# Substitutions in a nanobody designed against a WYL domain-containing protein

The target was a WYL domain-containing protein: MPSVTFEAFRQAIVSKKQIVCTYHGLIREVCPHTLGYNQAGGEQALVFQFAGQSSKGLPPGGEWRCLDLSQVNSVSARDGQWHTAPNHSLPQTCVARVTAEVSH

Starting nanobody, numbered sequentially along the chain: QVKLEESGGGSVQTGGSLRLTCAASGRTLSVNAMGWFRQAPGKEREFVSGINLKDGSTGYADSVKGRFTISRDNAKNTVDLQMNSLKPEDTAIYYCAAGNGYYGNWDEDDFHYWGQGTQVTVSS

Predicted starting complex, target first:
């Protein structure tokens, strides 16, 4: 059975909503792009982090992250500008079995 | 859970070589990246080298390019760092790390599992 976090990310992908969450102790503002499972069956999401915190500072415009959803806490979805970047579809090793992907 | 154990550290003279090995155990298919970070006394931890476990792509800090080579053995769940032409500036504690990296980004935020570290000392 998928986790509550997995379902929240799935809904955000379908509705093109932003997610605010805590990951590795830091607040992240992300646009989820791809959702599914890694090769161990763990829940994973490819997200574009456009704001929030990072340990060494977030590059201008944002950065792609591969989230282990078991490490994600305090999930909330919100409306907002959609943030993305080139290269999201090639080649990625974050999600082995894709279950949802944002529409273009 | 993934557990990481480093080995191969030690002391060497300038120009020498060392080979570090990181052995991973546990749910190793839950991570797609392994790499090496280092921390000298009084400095922030910095990226040294990384390898994507799924596609084999590698990354290196500019300060080690051409001198260090990272390689993997997926059957043994090990990653090695061959360090050649060592300089006193390479003296540090070297940490193995594992996590889920993406698009060649070797940000320590992407690494959830860390070893205890192994000391490398390079003397004149």

All structures and binding effects described here were predicted, and none were measured.

## 1. N32F

N32F, in CDR1, was predicted to be severely damaging. The parent's asparagine had hydrogen-bonded to the backbone of target T93, whereas the variant could not be placed reliably on the target. A phenyl ring cannot make that bond and may also have been too bulky for the site. The starting design remained the parent.

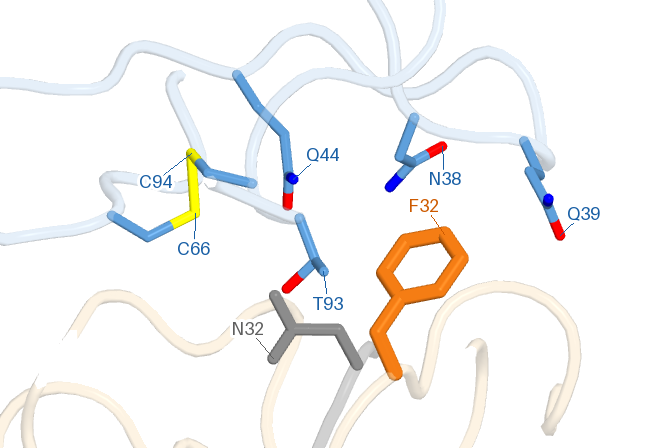
N32F near target N38, Q44, C66 and T93, with the old side chain in gray, the new one in orange and target residues in blue. In every panel, a dashed line is a polar contact in that particular model; the discussion ignores those that don't recur across predictions.

## 2. Y103A

With Y103A, in CDR3, computed binding stayed about level. The tyrosine had rested against target W64, N87 and H88 and hydrogen-bonded to the backbone of N87 and H88. Alanine made no lasting contact, although binder N105 gained a hydrogen bond to the backbone of target W64. For all its contacts, the ring appeared dispensable. The variant was not carried forward.

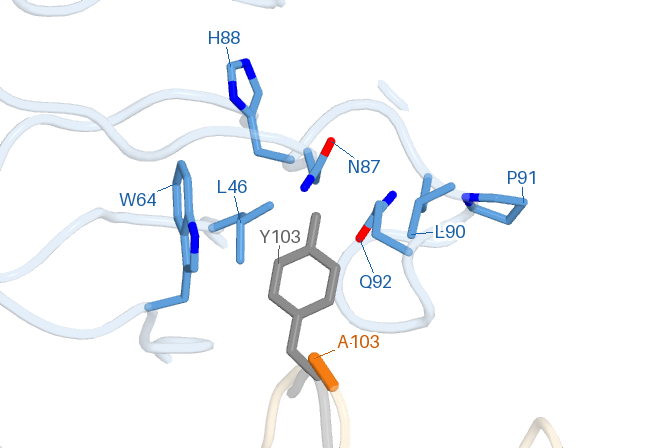
Y103A beside target W64, N87 and H88.

## 3. N100L

Computed binding went down sharply with the CDR3 substitution N100L. The asparagine had hydrogen-bonded to target Q44 while lying against C66, and with leucine no dependable binding mode emerged. Leucine is roughly similar in size but has no polar group, which suggests that the amide or its flat shape mattered. The parent kept N100.

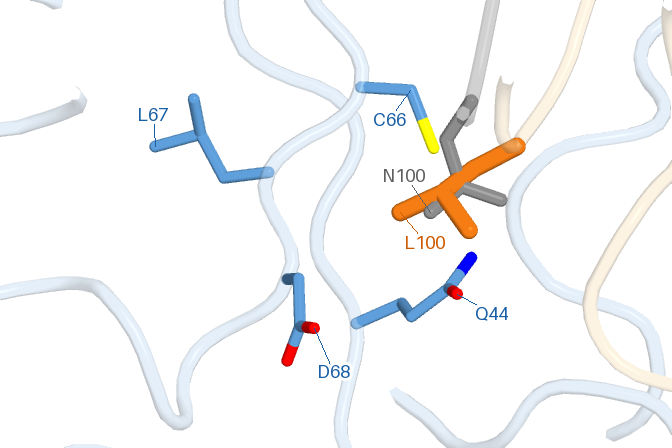
N100L with target Q44, C66, L67 and D68.

## 4. D109N

The D109N variant, altered in CDR3, was predicted to bind far worse and was discarded. The aspartate had formed salt bridges with target R28 and R65, touched S54, and hydrogen-bonded to S55 and, through its own backbone, to H24. The variant had no convincing fit on the target. Since asparagine keeps nearly the same shape, losing the negative charge beside those arginines probably contributed.

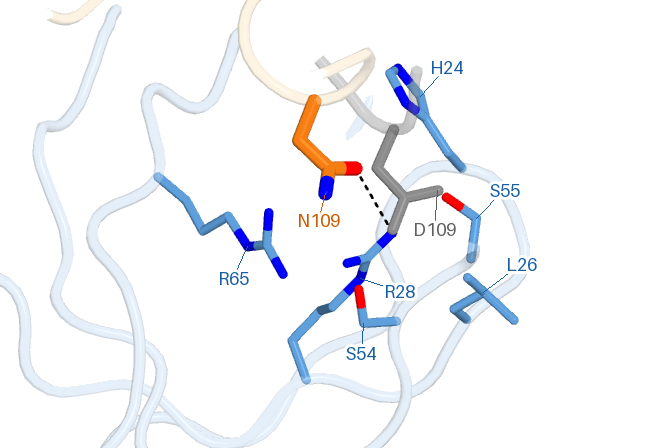
D109N among target H24, R28, S54, S55 and R65.

## 5. D110Y

At the next CDR3 position, D110Y was predicted to be highly damaging. The aspartate had paired with target R65, and the variant's placement was too uncertain to assign new contacts. Tyrosine both removes the charge and adds a large ring, so either could have been responsible. The parent was unchanged.

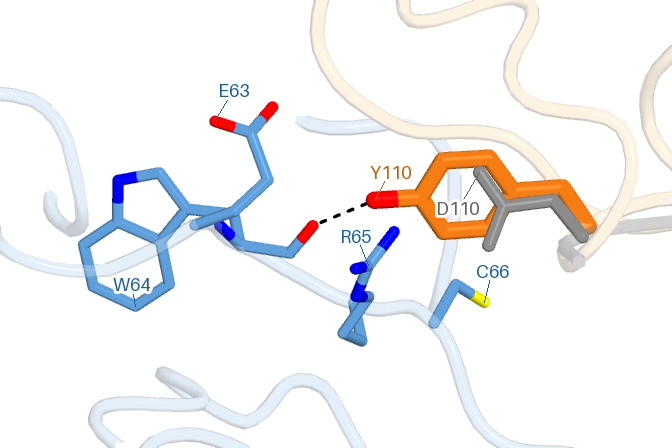
D110Y next to target E63, W64, R65 and C66.

## 6. K54V

Computed binding went up with K54V, in CDR2, and this variant became the parent. Valine stayed against target T93 but gave up the lysine's hydrogen bond to Q39. A short, branched side chain may cover the threonine's methyl group at less cost than a flexible, charged one.

CDR3 also adjusted, so the benefit need not have been local. Binder D107 gained a hydrogen bond to target S55 and contact with K56, while binder D109 picked up target L26 and lost its S54 contact and a hydrogen bond to S55. Framework R45 lost its backbone bond to target K56.

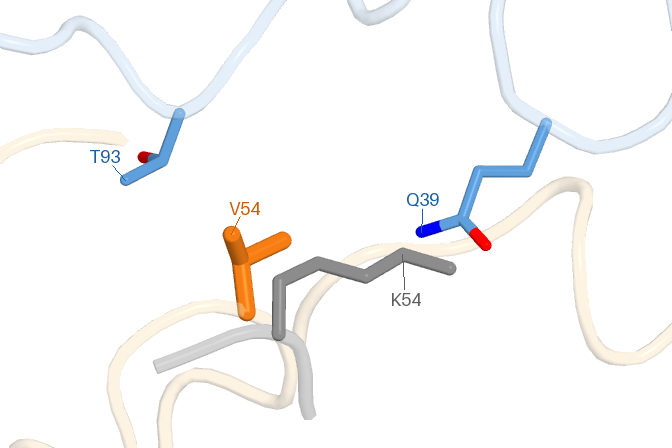
K54V alongside target Q39 and T93.

## 7. R27F, N100V, G101N and Y103T

Combining R27F in CDR1 with N100V, G101N and Y103T in CDR3 sent computed binding steeply down. In the parent, R27 had hydrogen-bonded to the backbone of target A40, and N100 to target Q44. Binder G101 had only grazed target C66, and Y103 had no stable partner. The variant gave no trustworthy complex and was dropped. Losing the N100 amide is a plausible cause, given N100L, but the four effects could not be separated.

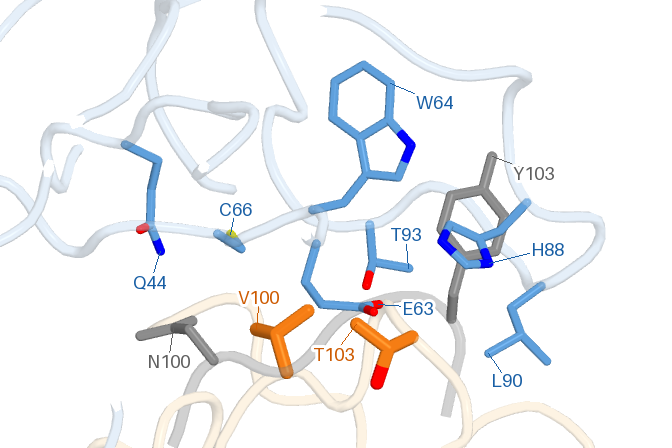
Y103T and N100V with target Q44, W64, C66, H88 and T93.

## 8. D110G

D110G, in CDR3, was predicted to bind much worse than the parent and was not kept. It removed the salt bridge to target R65, and the nanobody no longer had a well-defined position. Glycine cannot crowd the site as tyrosine might, so the lost carboxylate is the simplest explanation covering both variants, though added loop flexibility may also have hurt.

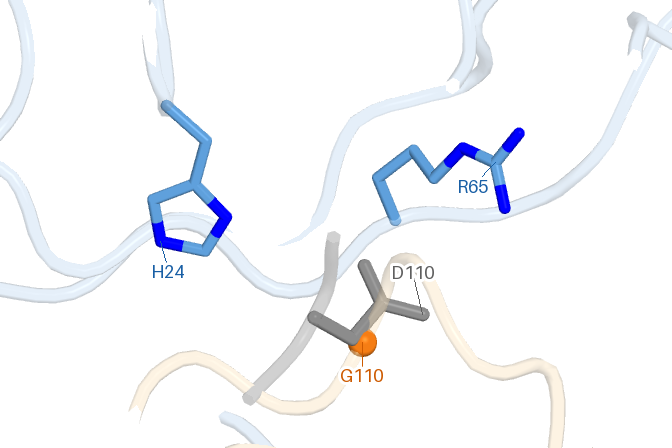
D110G near target H24 and R65.

## 9. L29G

L29G, in CDR1, was predicted to be advantageous and joined K54V in the parent. Leucine had leaned on target Q39 and A40, whereas glycine formed backbone-to-backbone hydrogen bonds with the same residues. Removing the side chain probably let the loop approach more closely or adopt a shape unfavorable for leucine. Elsewhere, binder D109 lost its contact with target L26.

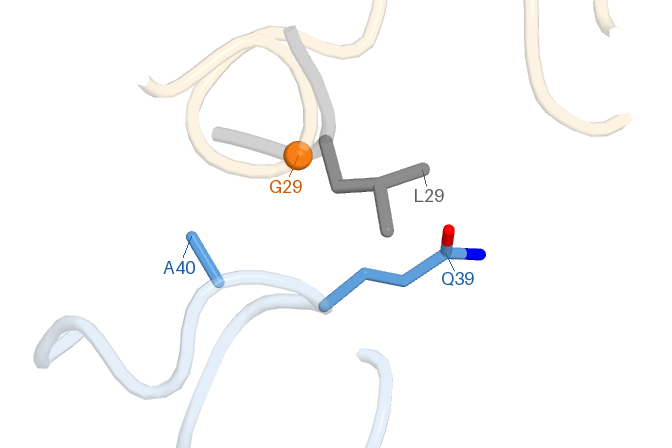
L29G beside target Q39 and A40.

## 10. Y102T

The CDR3 substitution Y102T was predicted to be tolerated, with no clear gain, so the parent kept tyrosine. The ring had touched target L46, W64, N87, S89, Q92 and C94, with a hydrogen bond to N87. Threonine retained only L46 and W64. Meanwhile, binder Y103 gained contact with target W64 and hydrogen bonds to the backbone of H88 and L90. Covering the hydrophobic patch may have sufficed, particularly with a neighboring tyrosine to compensate.

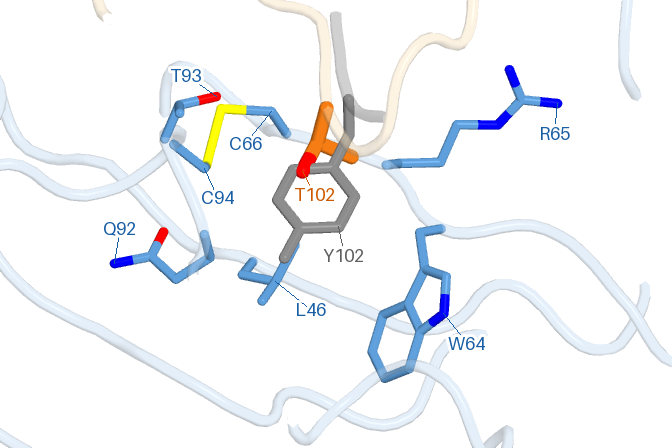
Y102T with target L46, W64, Q92 and C94.

## 11. D109A

With D109A, in CDR3, computed binding went down, and the variant was set aside. Alanine made backbone hydrogen bonds to target H24 and S55 but lost the salt bridges to R28 and R65. Binder N105 gained contacts with target E63, W64 and R65, perhaps cushioning the loss. Like D109N, this points to a role for the charge. The contacts do not establish why alanine cost less than asparagine, and the two were tried in different parents.

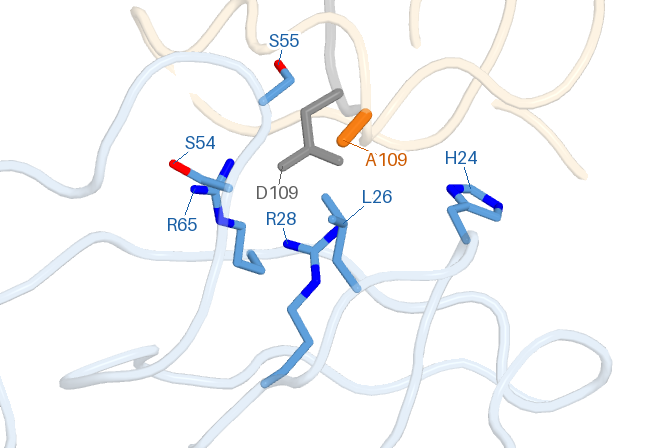
D109A among target H24, R28, S55 and R65.

## 12. G29H, S30L, Y102I and D109W

A variant carrying G29H and S30L in CDR1 plus Y102I and D109W in CDR3 was predicted to bind far worse and was rejected. No reliable arrangement of the complex was found. The substitutions replaced the glycine bonded to target Q39 and A40, a serine with only glancing contacts, the tyrosine over target L46 and W64, and the aspartate paired with target R28 and R65. Earlier variants cast suspicion on D109W, but its share could not be isolated.

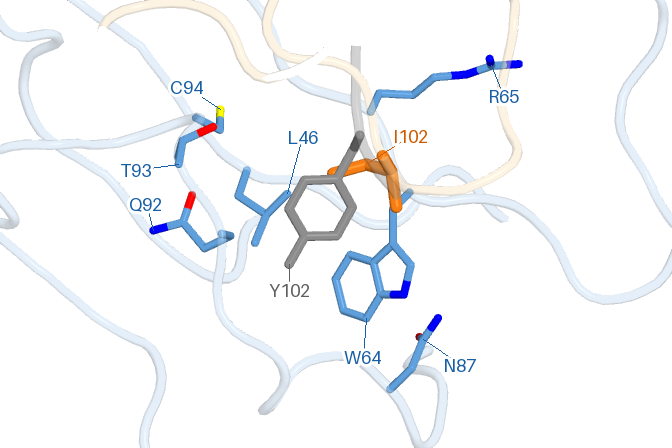
Y102I near target L46, W64, N87 and Q92.

## 13. G101P, N105S, D110E and H112D

Together, the CDR3 substitutions G101P, N105S, D110E and H112D were predicted to be strongly damaging, and the parent stood. Proline, like glycine, only brushed target C66, serine lost the hydrogen bond to target E63, and glutamate preserved the salt bridge to target R65. Binder H112 had lain against target H24 and Q71. Its replacement hydrogen-bonded to both but brought a negative charge close to target D68.

That repulsion may have contributed, as may the loss of binder G29's backbone bond to target Q39. No single substitution could be blamed.

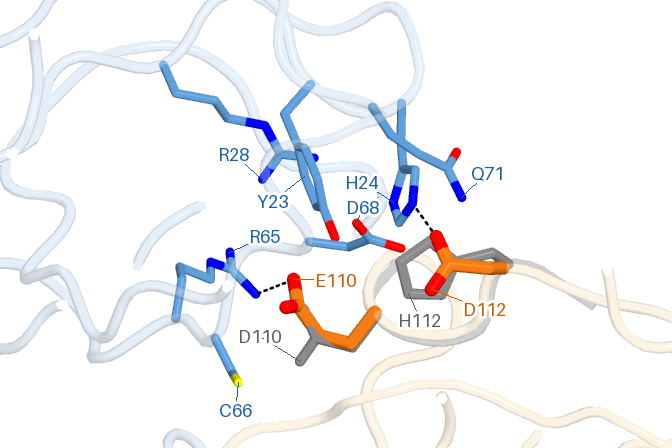
H112D and D110E with target H24, R65, D68 and Q71.

## 14. N32V

Computed binding fell a long way with N32V, in CDR1, so asparagine was retained. Valine touched target T93 but could not hydrogen-bond to its backbone, and the nanobody shifted. Binder G29 lost its bonds to target Q39 and A40, and binder N52 its bond to T93. New contacts from binder N100 and Y103 evidently did not make up for this. With both valine and phenylalanine unfavorable, the missing polar group is a likelier explanation than bulk alone.

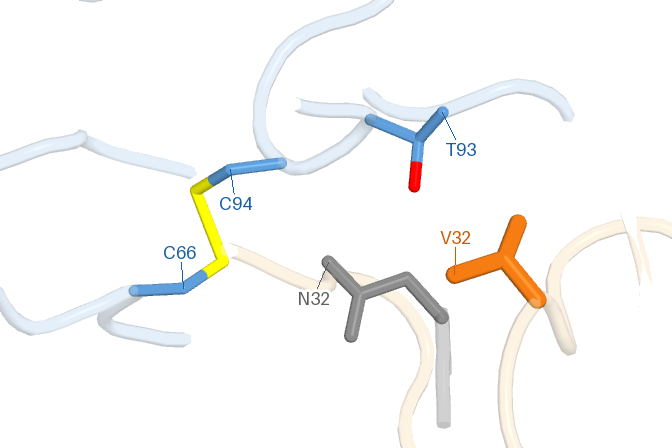
N32V beside target C66, T93 and C94.

## 15. V31I, G101P, Y103H and D107N

V31I in CDR1, combined with G101P, Y103H and D107N in CDR3, was predicted to bind better, and all four entered the parent. Neither I31 nor P101 made lasting contact with the target. Where Y103 had touched target H88 and S89, histidine lay against L90 and T93 and hydrogen-bonded to the backbone of P91. D107N gave up a salt bridge to target R65 and a hydrogen bond to S55, but replaced a like-charge approach to E63 with a hydrogen bond.

Elsewhere, binder R27 and G29 lost their bonds to the target's Q39–A40 backbone, and G29 bonded to target N38 instead. Binder E108 reached target K56, while D110 came close to the like charge of target E63. The new histidine contacts, altered electrostatics or a stiffer loop could each have helped, but the gain belongs to the set.

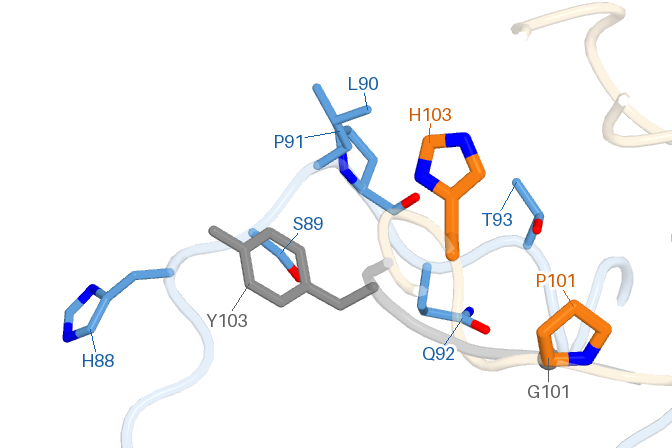
Y103H and G101P with target H88, L90, P91 and T93.

## 16. N52L

N52L, in CDR2, was predicted to be damaging and was not adopted. Asparagine had hydrogen-bonded to target T93, which leucine scarcely reached. Although binder V54 made nonpolar contact with the same threonine, position 52 seemed to need a polar partner for it.

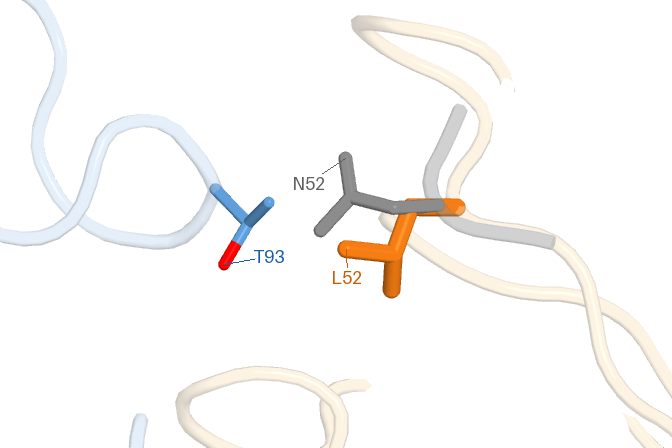
N52L next to target T93.

## 17. H103N

H103N, in CDR3, left computed binding essentially unchanged. Asparagine kept the hydrogen bond to the backbone of target P91, added one to the backbone of T93, and lay against Q92 and T93 rather than L90 and T93. Binder D55 also gained contact with target T93. As with Y103A, different contacts gave a similar prediction, suggesting a permissive position. Histidine stayed in the parent.

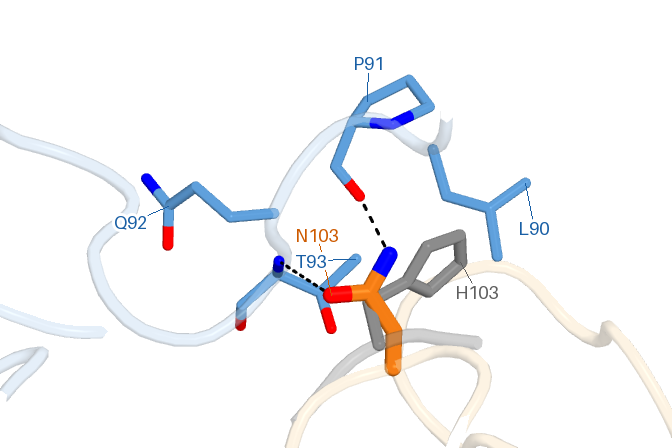
H103N along target L90, P91, Q92 and T93.

## 18. R27T

The CDR1 substitution R27T was predicted to be tolerated, without an advantage. In this parent the arginine only skimmed target D68, S70 and Q71, and threonine had no persistent contact. There was probably little to lose at this edge of the interface. The parent retained R27.

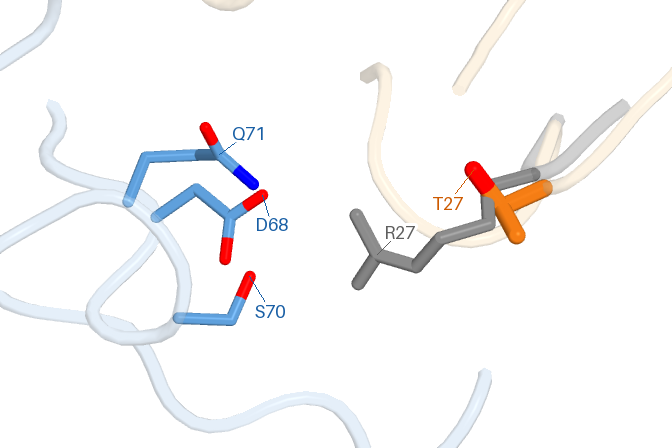
R27T near target D68, S70 and Q71.

## 19. Y102K

With Y102K, in CDR3, computed binding went down drastically, and the parent was kept. Tyrosine had covered target L46 and W64, while the lysine variant could not be positioned with any certainty. Threonine had been tolerated here, so putting a charge on a hydrophobic patch is a plausible cause. Losing the ring may also have mattered more in this parent, which no longer had Y103 to compensate.

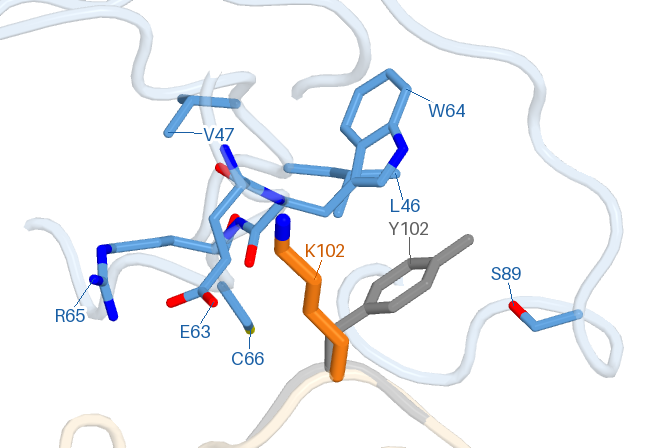
Y102K overlaid on the parent's pose, with target L46, E63, W64 and R65.

## What the predictions favor for this target

The best design overall was variant 15: QVKLEESGGGSVQTGGSLRLTCAASGRTGSINAMGWFRQAPGKEREFVSGINLVDGSTGYADSVKGRFTISRDNAKNTVDLQMNSLKPEDTAIYYCAAGNPYHGNWNEDDFHYWGQGTQVTVSS

It carried L29G, V31I, K54V, G101P, Y103H and D107N, had a confidently modelled interface, and was predicted to bind far better than the starting nanobody.

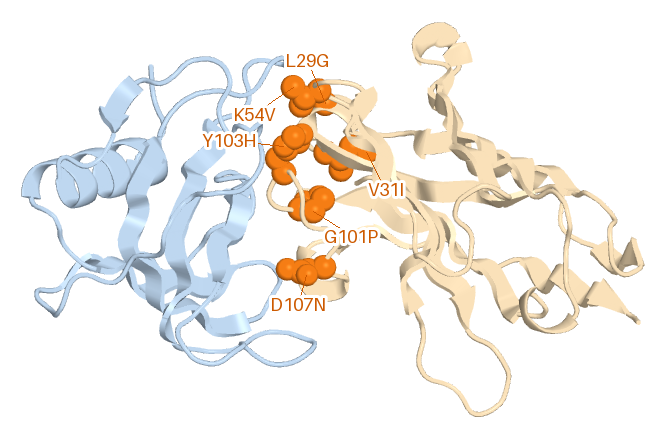
The whole final complex, with the target in pale blue, the binder in pale orange and side chains that differ from the start as orange spheres.

The predictions favored aspartates at binder positions 109 and 110, facing target R65. In the final complex, D110 made the salt bridge, while D109 lay against R65 and hydrogen-bonded to target S54 and S55. Binder E44 and E108 paired with target K56, though neither was varied.

Asparagine was favored at binder positions 32, 52 and 100. N52 still hydrogen-bonded to target T93 in the final model and N100 rested on C66, although the earlier hydrogen bonds of N32 and N100 were no longer evident. Nonpolar contact suited valine at 54, against target T93, and an uncharged tyrosine or threonine at 102, over L46 and W64. Glycine at 29 suited backbone bonding to the target's N38–A40 loop. Asparagine at 107 offered a partner for target E63, but was tested only in combination. Positions 27 and 103 were comparatively forgiving.

The predictions argued against removing the charge at 109 or 110, putting hydrophobic side chains at 32, 52 or 100, and placing lysine at 102. More tentatively, they discouraged an acidic residue at 112, beside target D68.